Scientist: A phenylalanine in a stretch rich in lysine and arginine marks this site on the small ribosomal subunit protein bS16, from the Parcubacteria group.

The target is: MLAIRLSRFGKKNRPVYRLIVSDKTKDPKATYIESLGLYDPREGAKVTNLKEERLKYWIEKGAQLSATVNNLLVGQGALQGEKVKKVKVKKSEEKKEEPKPKEEKKPEPEKAS

The starting minibinder is: QLYRRFSKKDYEIYIQTANNFKEMFEEMIDYAPEDRDYFERNYRIGKRRFEKVKSVEEARKVQSESIQKVYDFLDNQ

Structure prediction before any mutation:
Amino acid sequence: MLAIRLSRFGKKNRPVYRLIVSDKTKDPKATYIESLGLYDPREGAKVTNLKEERLKYWIEKGAQLSATVNNLLVGQGALQGEKVKKVKVKKSEEKKEEPKPKEEKKPEPEKAS
Amino acid sequence: QLYRRFSKKDYEIYIQTANNFKEMFEEMIDYAPEDRDYFERNYRIGKRRFEKVKSVEEARKVQSESIQKVYDFLDNQ
């Protein structure tokens, strides 16, 4: 299972994080598949040196973003989507998109996952 | 040489590991330029080790050990 997460490094009293792609089951401090950028919370709330094309690639491969990473990237405009909170902004703010009711499915039975 | 000893997949992993290693030191110099001499020396040492590895496992070990040394150094600052 692939994850996109922050891996802390840096000086004891000045933490900095590397945005990494890694196997969720492995120690993020040992190794990582790829570095996607740096996040220094003392310099502002954005990832610098962000590799946007690599980010998109790994997301397409099914890598899971932590809530912190998702919100950080959405907030700096590098990731399209919604922050991890309620969805209140409807199509009135962005470009309109027709809601297309597709009756190809029958909504009746409930199912557990 | 190295590419002849490694399978195509293993060679790609070696190259990615070497790139991760180089990138890590460049990022650290940008983060803490006051420690540039330390980072440059350890990059040079690690690069020489990468040139001598005989397997992907050894390449990952070089990276892991270098990462740990850098973390330990930064924790002592």

Colleague: Every structure and binding outcome here is computed, and none is measured. Each design is compared with the working design, the best so far.

Scientist: What does glutamine in place of the binder's Tyr31, in helix 1, do?

Colleague: Predicted affinity falls sharply. Tyrosine lies against the target's Gly10, Lys11, Arg14 and Val16 and hydrogen-bonds to that loop's backbone. Glutamine yields no reliable binding arrangement, probably because it lacks the ring's breadth and reach.

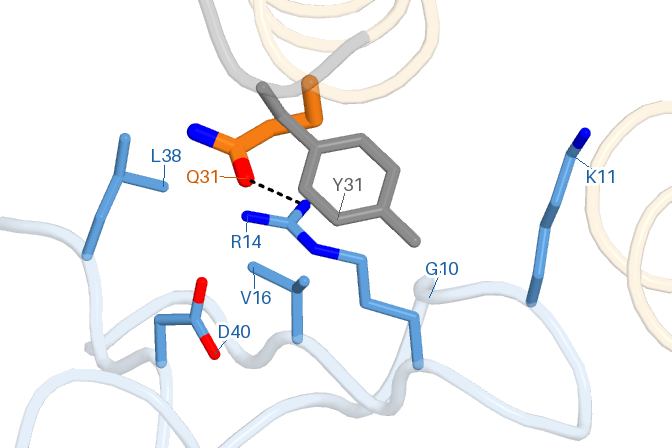
Glutamine in place of Tyr31 near the target's Gly10, Lys11, Arg14 and Val16, with the old side chain gray, the new one orange and target residues blue. These views use one predicted model apiece and draw its polar contacts as dashes; the text counts only contacts that most of the models share.

Scientist: And leucine in place of Glu27, on the same helix?

Colleague: It is predicted to bind more weakly, and its placement is uncertain. Glutamate forms a salt bridge with the target's Arg18, hydrogen-bonds to Ser35 and touches Leu38. Leucine can supply neither polar interaction, which likely explains the loss.

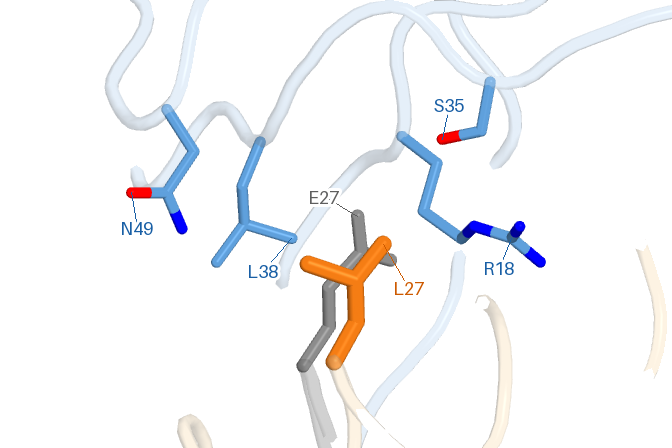
Leucine in place of Glu27, near the target's Arg18, Ser35 and Leu38.

Scientist: What about methionine in place of Gln63 with aspartate in place of Tyr71, both in helix 3?

Colleague: Predicted affinity increases. Methionine settles against the target's Tyr32, which glutamine only grazes, while aspartate gives up most of tyrosine's contact with the target's Phe9. Methionine suits an aromatic neighbor, but neither substitution can be credited separately. Both enter the working design.

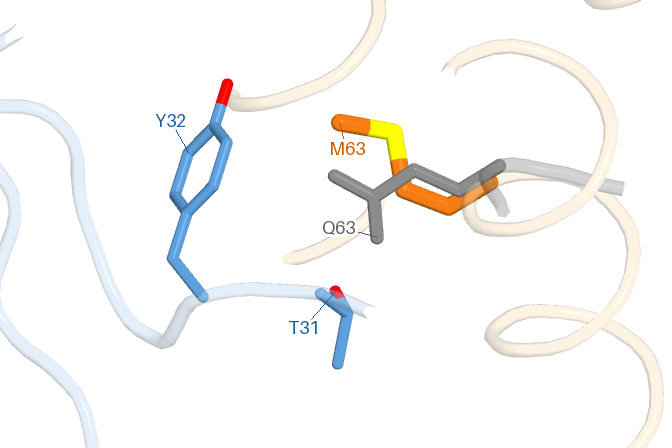
Methionine in place of Gln63, beside the target's Thr31 and Tyr32.

Scientist: Lysine in place of Asp75, further along helix 3?

Colleague: This is expected to enhance affinity, and it is kept. Aspartate makes no lasting contact, whereas lysine brushes the target's Gly10 and Lys12. The binder's Met24 also gains contact with the target's Phe9 and Arg18. That packing may help, since charge hardly explains a gain beside a basic loop.

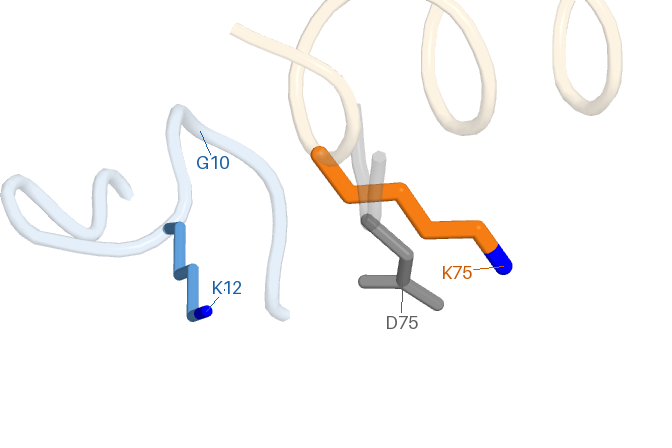
Lysine in place of Asp75, near the target's Gly10 and Lys12.

Scientist: How does arginine in place of Ile67, also in helix 3, fare?

Colleague: Predicted affinity decreases. Isoleucine rests against the target's Phe9 and Tyr32. Arginine retains Phe9, reaches Lys29 and bonds to the Arg8 backbone, but leaves Tyr32 and approaches the target's Arg18. Repulsion between the positive charges may be a cost.

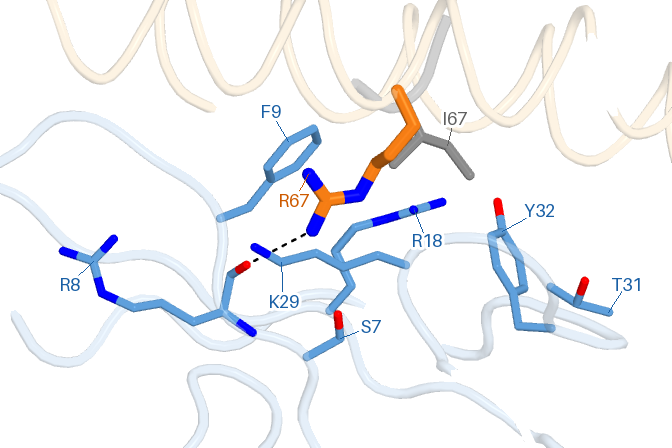
Arginine in place of Ile67, among the target's Arg8, Phe9, Arg18, Lys29 and Tyr32.

Scientist: Suppose that arginine comes with glutamate in place of Gln77, at the binder's tail.

Colleague: The pair is predicted to bind more weakly. Arginine now hydrogen-bonds to the target's Ser7 and the backbone of Pro28 and Lys29, still close to Arg18. Glutamate touches the target's Lys11 much as glutamine does, and the binder's Met24 loses its packing. Isoleucine and glutamine stay.

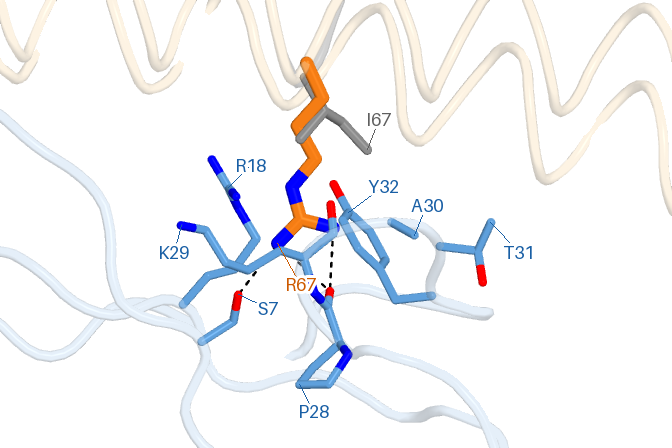
Arginine in place of Ile67, near the target's Ser7, Arg18, Pro28 and Lys29.

Scientist: And arginine in place of Ile67 with tyrosine in place of Lys75?

Colleague: Predicted affinity rises, and both join the working design. Arginine makes the same contacts as in the previous design. Tyrosine, unlike lysine, lies firmly against the target's Arg8 and Lys12, and its backbone hydrogen-bonds to that of Lys12. Since arginine alone is unfavorable, tyrosine appears to tip the balance, perhaps because a ring fits well along those long side chains.

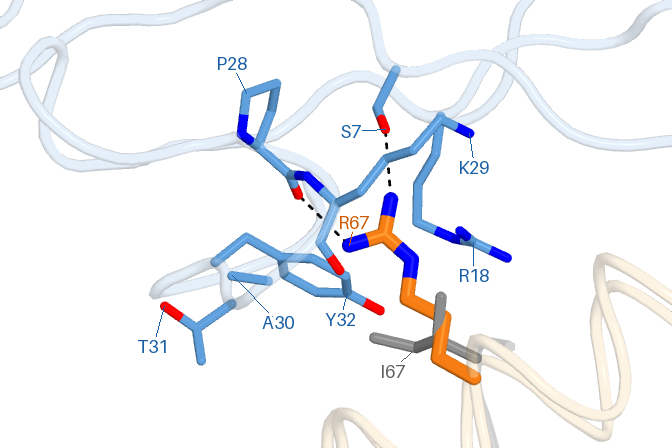
Arginine in place of Ile67, with the target's Ser7, Arg18, Pro28, Lys29 and Tyr32.

Scientist: What of valine in place of Phe6, in an early loop, with glutamate in place of Gln77?

Colleague: Predicted affinity falls steeply. Neither residue at position 6 holds the target. Glutamate gains a salt bridge to the target's Lys11, but the binder's Tyr75 loses its Arg8 contact and backbone bond, and its Glu27 releases Ser35. Those losses may outweigh the new bridge.

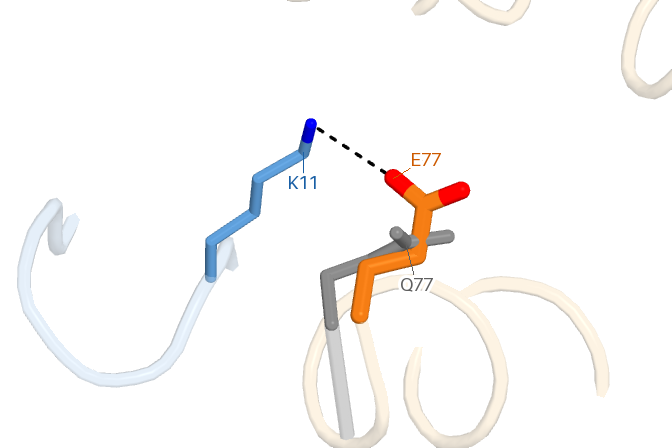
Glutamate in place of Gln77, beside the target's Lys11.

Scientist: Lysine in place of Gln16, in helix 1, with valine in place of Asp71?

Colleague: That is expected to reduce affinity greatly. Lysine and valine make closer contact with the target's Ile33 and Phe9, respectively, than the residues they replace. However, the binder's Arg67 loses its bonds to the target's Ser7 and Pro28, so added packing may cost interactions elsewhere.

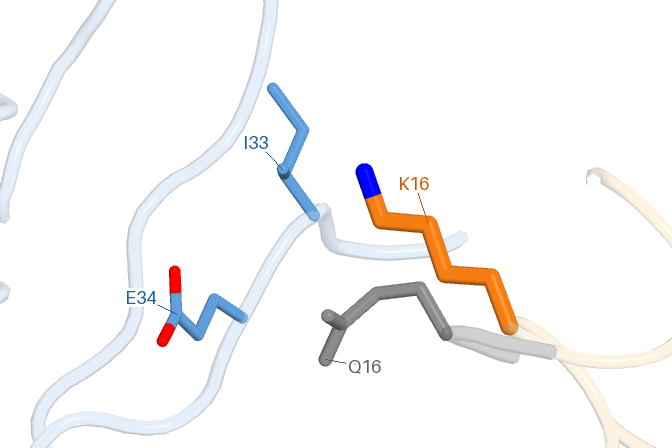
Lysine in place of Gln16, near the target's Ile33 and Glu34.

Scientist: What does glutamate in place of Gln77 do alone?

Colleague: Predicted affinity decreases markedly. It still touches the target's Lys11, but the binder's Tyr75 again loses its backbone bond to Lys12. Even beside a basic loop, an acid here seems to unsettle the binder's end.

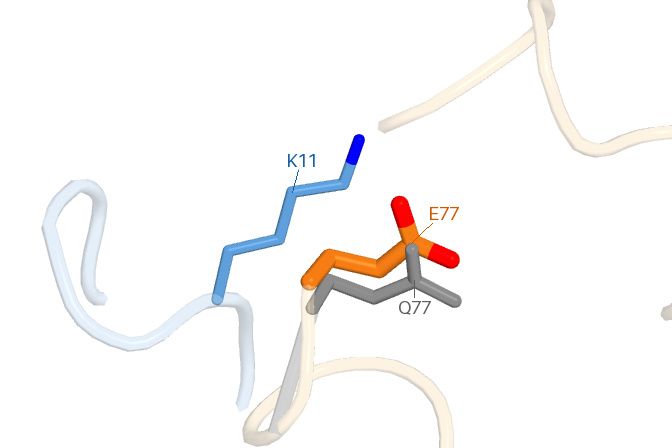
Glutamate in place of Gln77, with the target's Lys11.

Scientist: Asparagine in place of Leu74, in helix 3, with methionine in place of Tyr75?

Colleague: This design is predicted to bind more weakly. Asparagine keeps leucine's contacts with the target's Gly10 and Lys11. Methionine holds Lys12 but lacks tyrosine's Arg8 contact and backbone bond. Either substitution could be responsible.

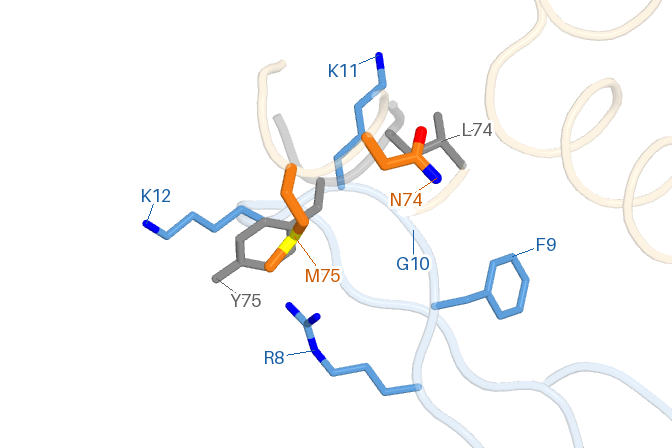
Asparagine in place of Leu74 and methionine in place of Tyr75, along the target's Arg8 to Lys12.

Scientist: Tryptophan in place of Glu27 with proline in place of Leu74?

Colleague: Predicted affinity falls a long way, and no dependable complex emerges. Tryptophan cannot form the salt bridge to the target's Arg18, and proline may distort helix 3 where leucine meets the target's Gly10 and Lys11.

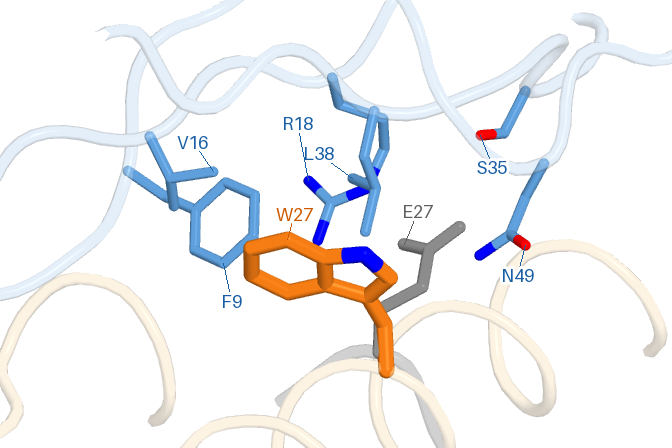
Tryptophan in place of Glu27, overlaid on the earlier pose near the target's Arg18, Ser35 and Leu38.

Scientist: Asparagine in place of Gln16 with lysine in place of Tyr75?

Colleague: It is predicted to bind much more weakly. Asparagine gains a bond to the backbone of the target's Ile33, but lysine only skims Gly10 and Lys12. This fits tyrosine's apparent value, although asparagine may share the blame.

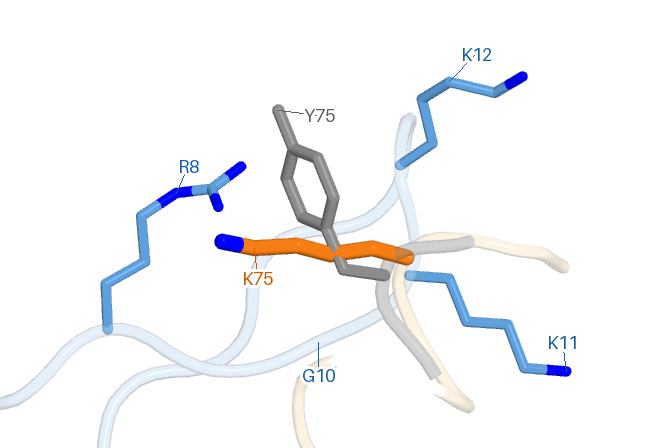
Lysine in place of Tyr75, near the target's Arg8, Gly10 and Lys12.

Scientist: How about valine in place of Gln16 with leucine in place of Asn20, both in helix 1?

Colleague: Predicted affinity decreases sharply. Asn20 hydrogen-bonds to the backbone of the target's Tyr32 and Ile33, which leucine's side chain cannot do, and valine makes no stable contact. The binder shifts, and its Glu27 loses the target's Arg18 and Ser35. The asparagine may help set the binder's position.

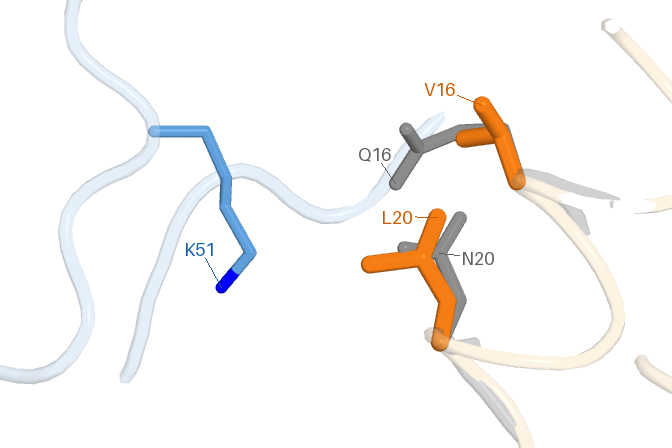
Valine in place of Gln16 and leucine in place of Asn20, with the old binder overlaid on the new pose and the target's Lys51 drawn.

Scientist: Alanine in place of Gly46, in helix 2?

Colleague: It is expected to reduce affinity substantially. Neither residue engages the target, yet the binder moves and its Asn20 loses the target's Tyr32 and Ile33. Contacts at position 46 don't explain this, though the added methyl might disturb packing between helices.

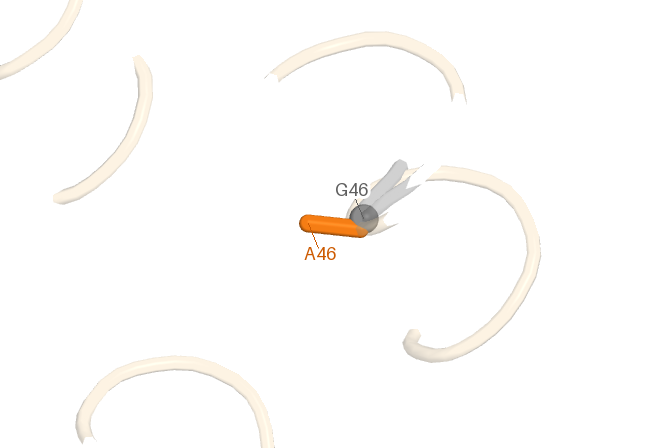
Alanine in place of Gly46, with the old binder overlaid on the new pose and no target residue close enough to draw.

Scientist: Leucine in place of Gln16 with aspartate in place of Tyr75?

Colleague: Predicted affinity falls heavily. Neither new residue keeps hold of the target, so tyrosine's contacts with the target's Arg8 and Lys12 vanish. The binder shifts, and its Glu27 loses the bond to Ser35. Opposite charge evidently doesn't ensure contact.

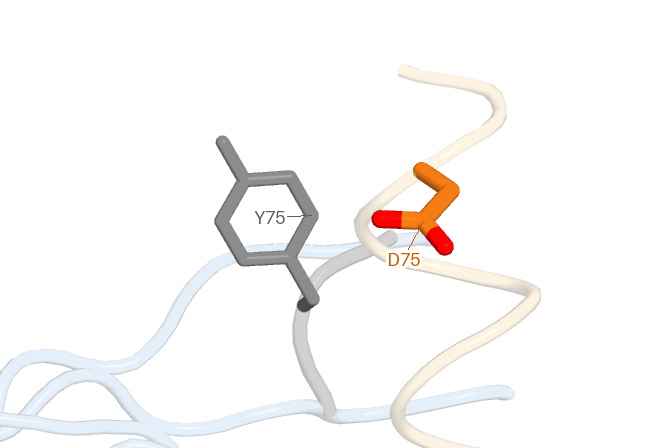
Aspartate in place of Tyr75, with the old binder overlaid on the new pose and no target residue within drawing range.

Scientist: Alanine in place of Gln16 with methionine in place of Glu27?

Colleague: This is predicted to bind far more weakly. Alanine loses glutamine's light contact with the target's Ile33 and Glu34. Methionine touches the target's Leu38 and Asn49 but forfeits the bonds to Arg18 and Ser35. In the shifted complex, the binder's Asp71 pairs with Arg18 instead, apparently without compensating.

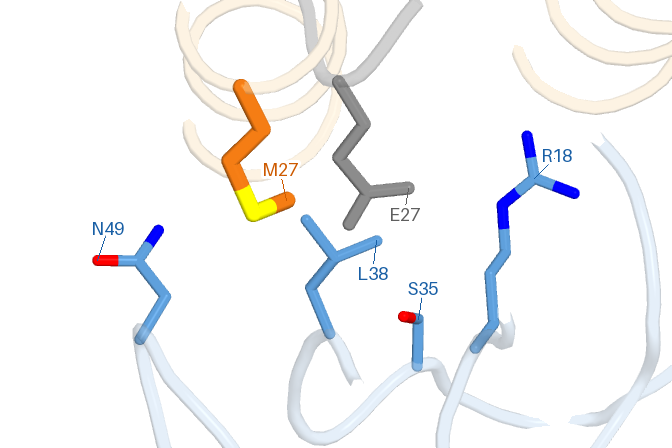
Methionine in place of Glu27, near the target's Arg18, Ser35, Leu38 and Asn49.

Scientist: Which design comes out best overall?

Colleague: The one carrying Met63, Arg67, Asp71 and Tyr75. It is predicted to bind far more tightly than the start, with a confidently modelled interface.

Its sequence is: QLYRRFSKKDYEIYIQTANNFKEMFEEMIDYAPEDRDYFERNYRIGKRRFEKVKSVEEARKVMSESRQKVDDFLYNQ

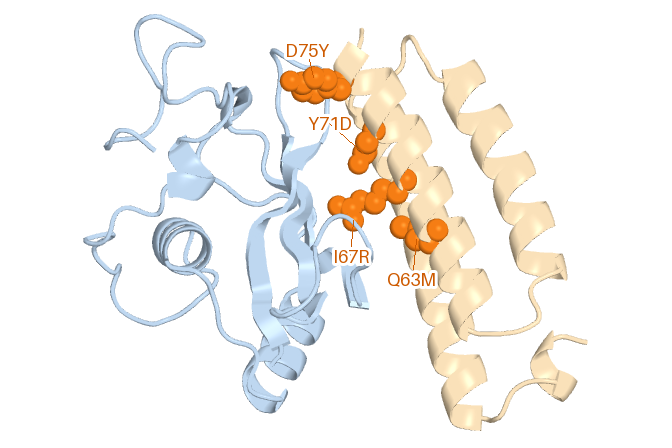
The final complex, with the target pale blue, the binder pale orange and side chains that differ from the start as orange spheres.

Scientist: So what does this target want from a binder?

Colleague: On helix 1, the predictions favor tyrosine at 31 against the target's basic loop, glutamate at 27 for its Arg18 and Ser35, and asparagine at 20 for its Tyr32 and Ile33 backbone. The binder's Glu23 and Glu34 form salt bridges to the target's Lys51 and Lys11, though neither is varied.

On helix 3, they favor tyrosine at 75 against the target's Arg8 and Lys12, leucine at 74, and methionine at 63 against Tyr32, the last only as tested with Asp71. Arginine at 67 is favored only alongside Tyr75.

They argue against nonpolar residues at 27, glutamate at 77 and alanine at 46. Every replacement of the binder's Gln16 also fares badly, though always with a second substitution. Above all, they favor preserving the existing hydrogen bonds over adding a charge or contact that displaces them.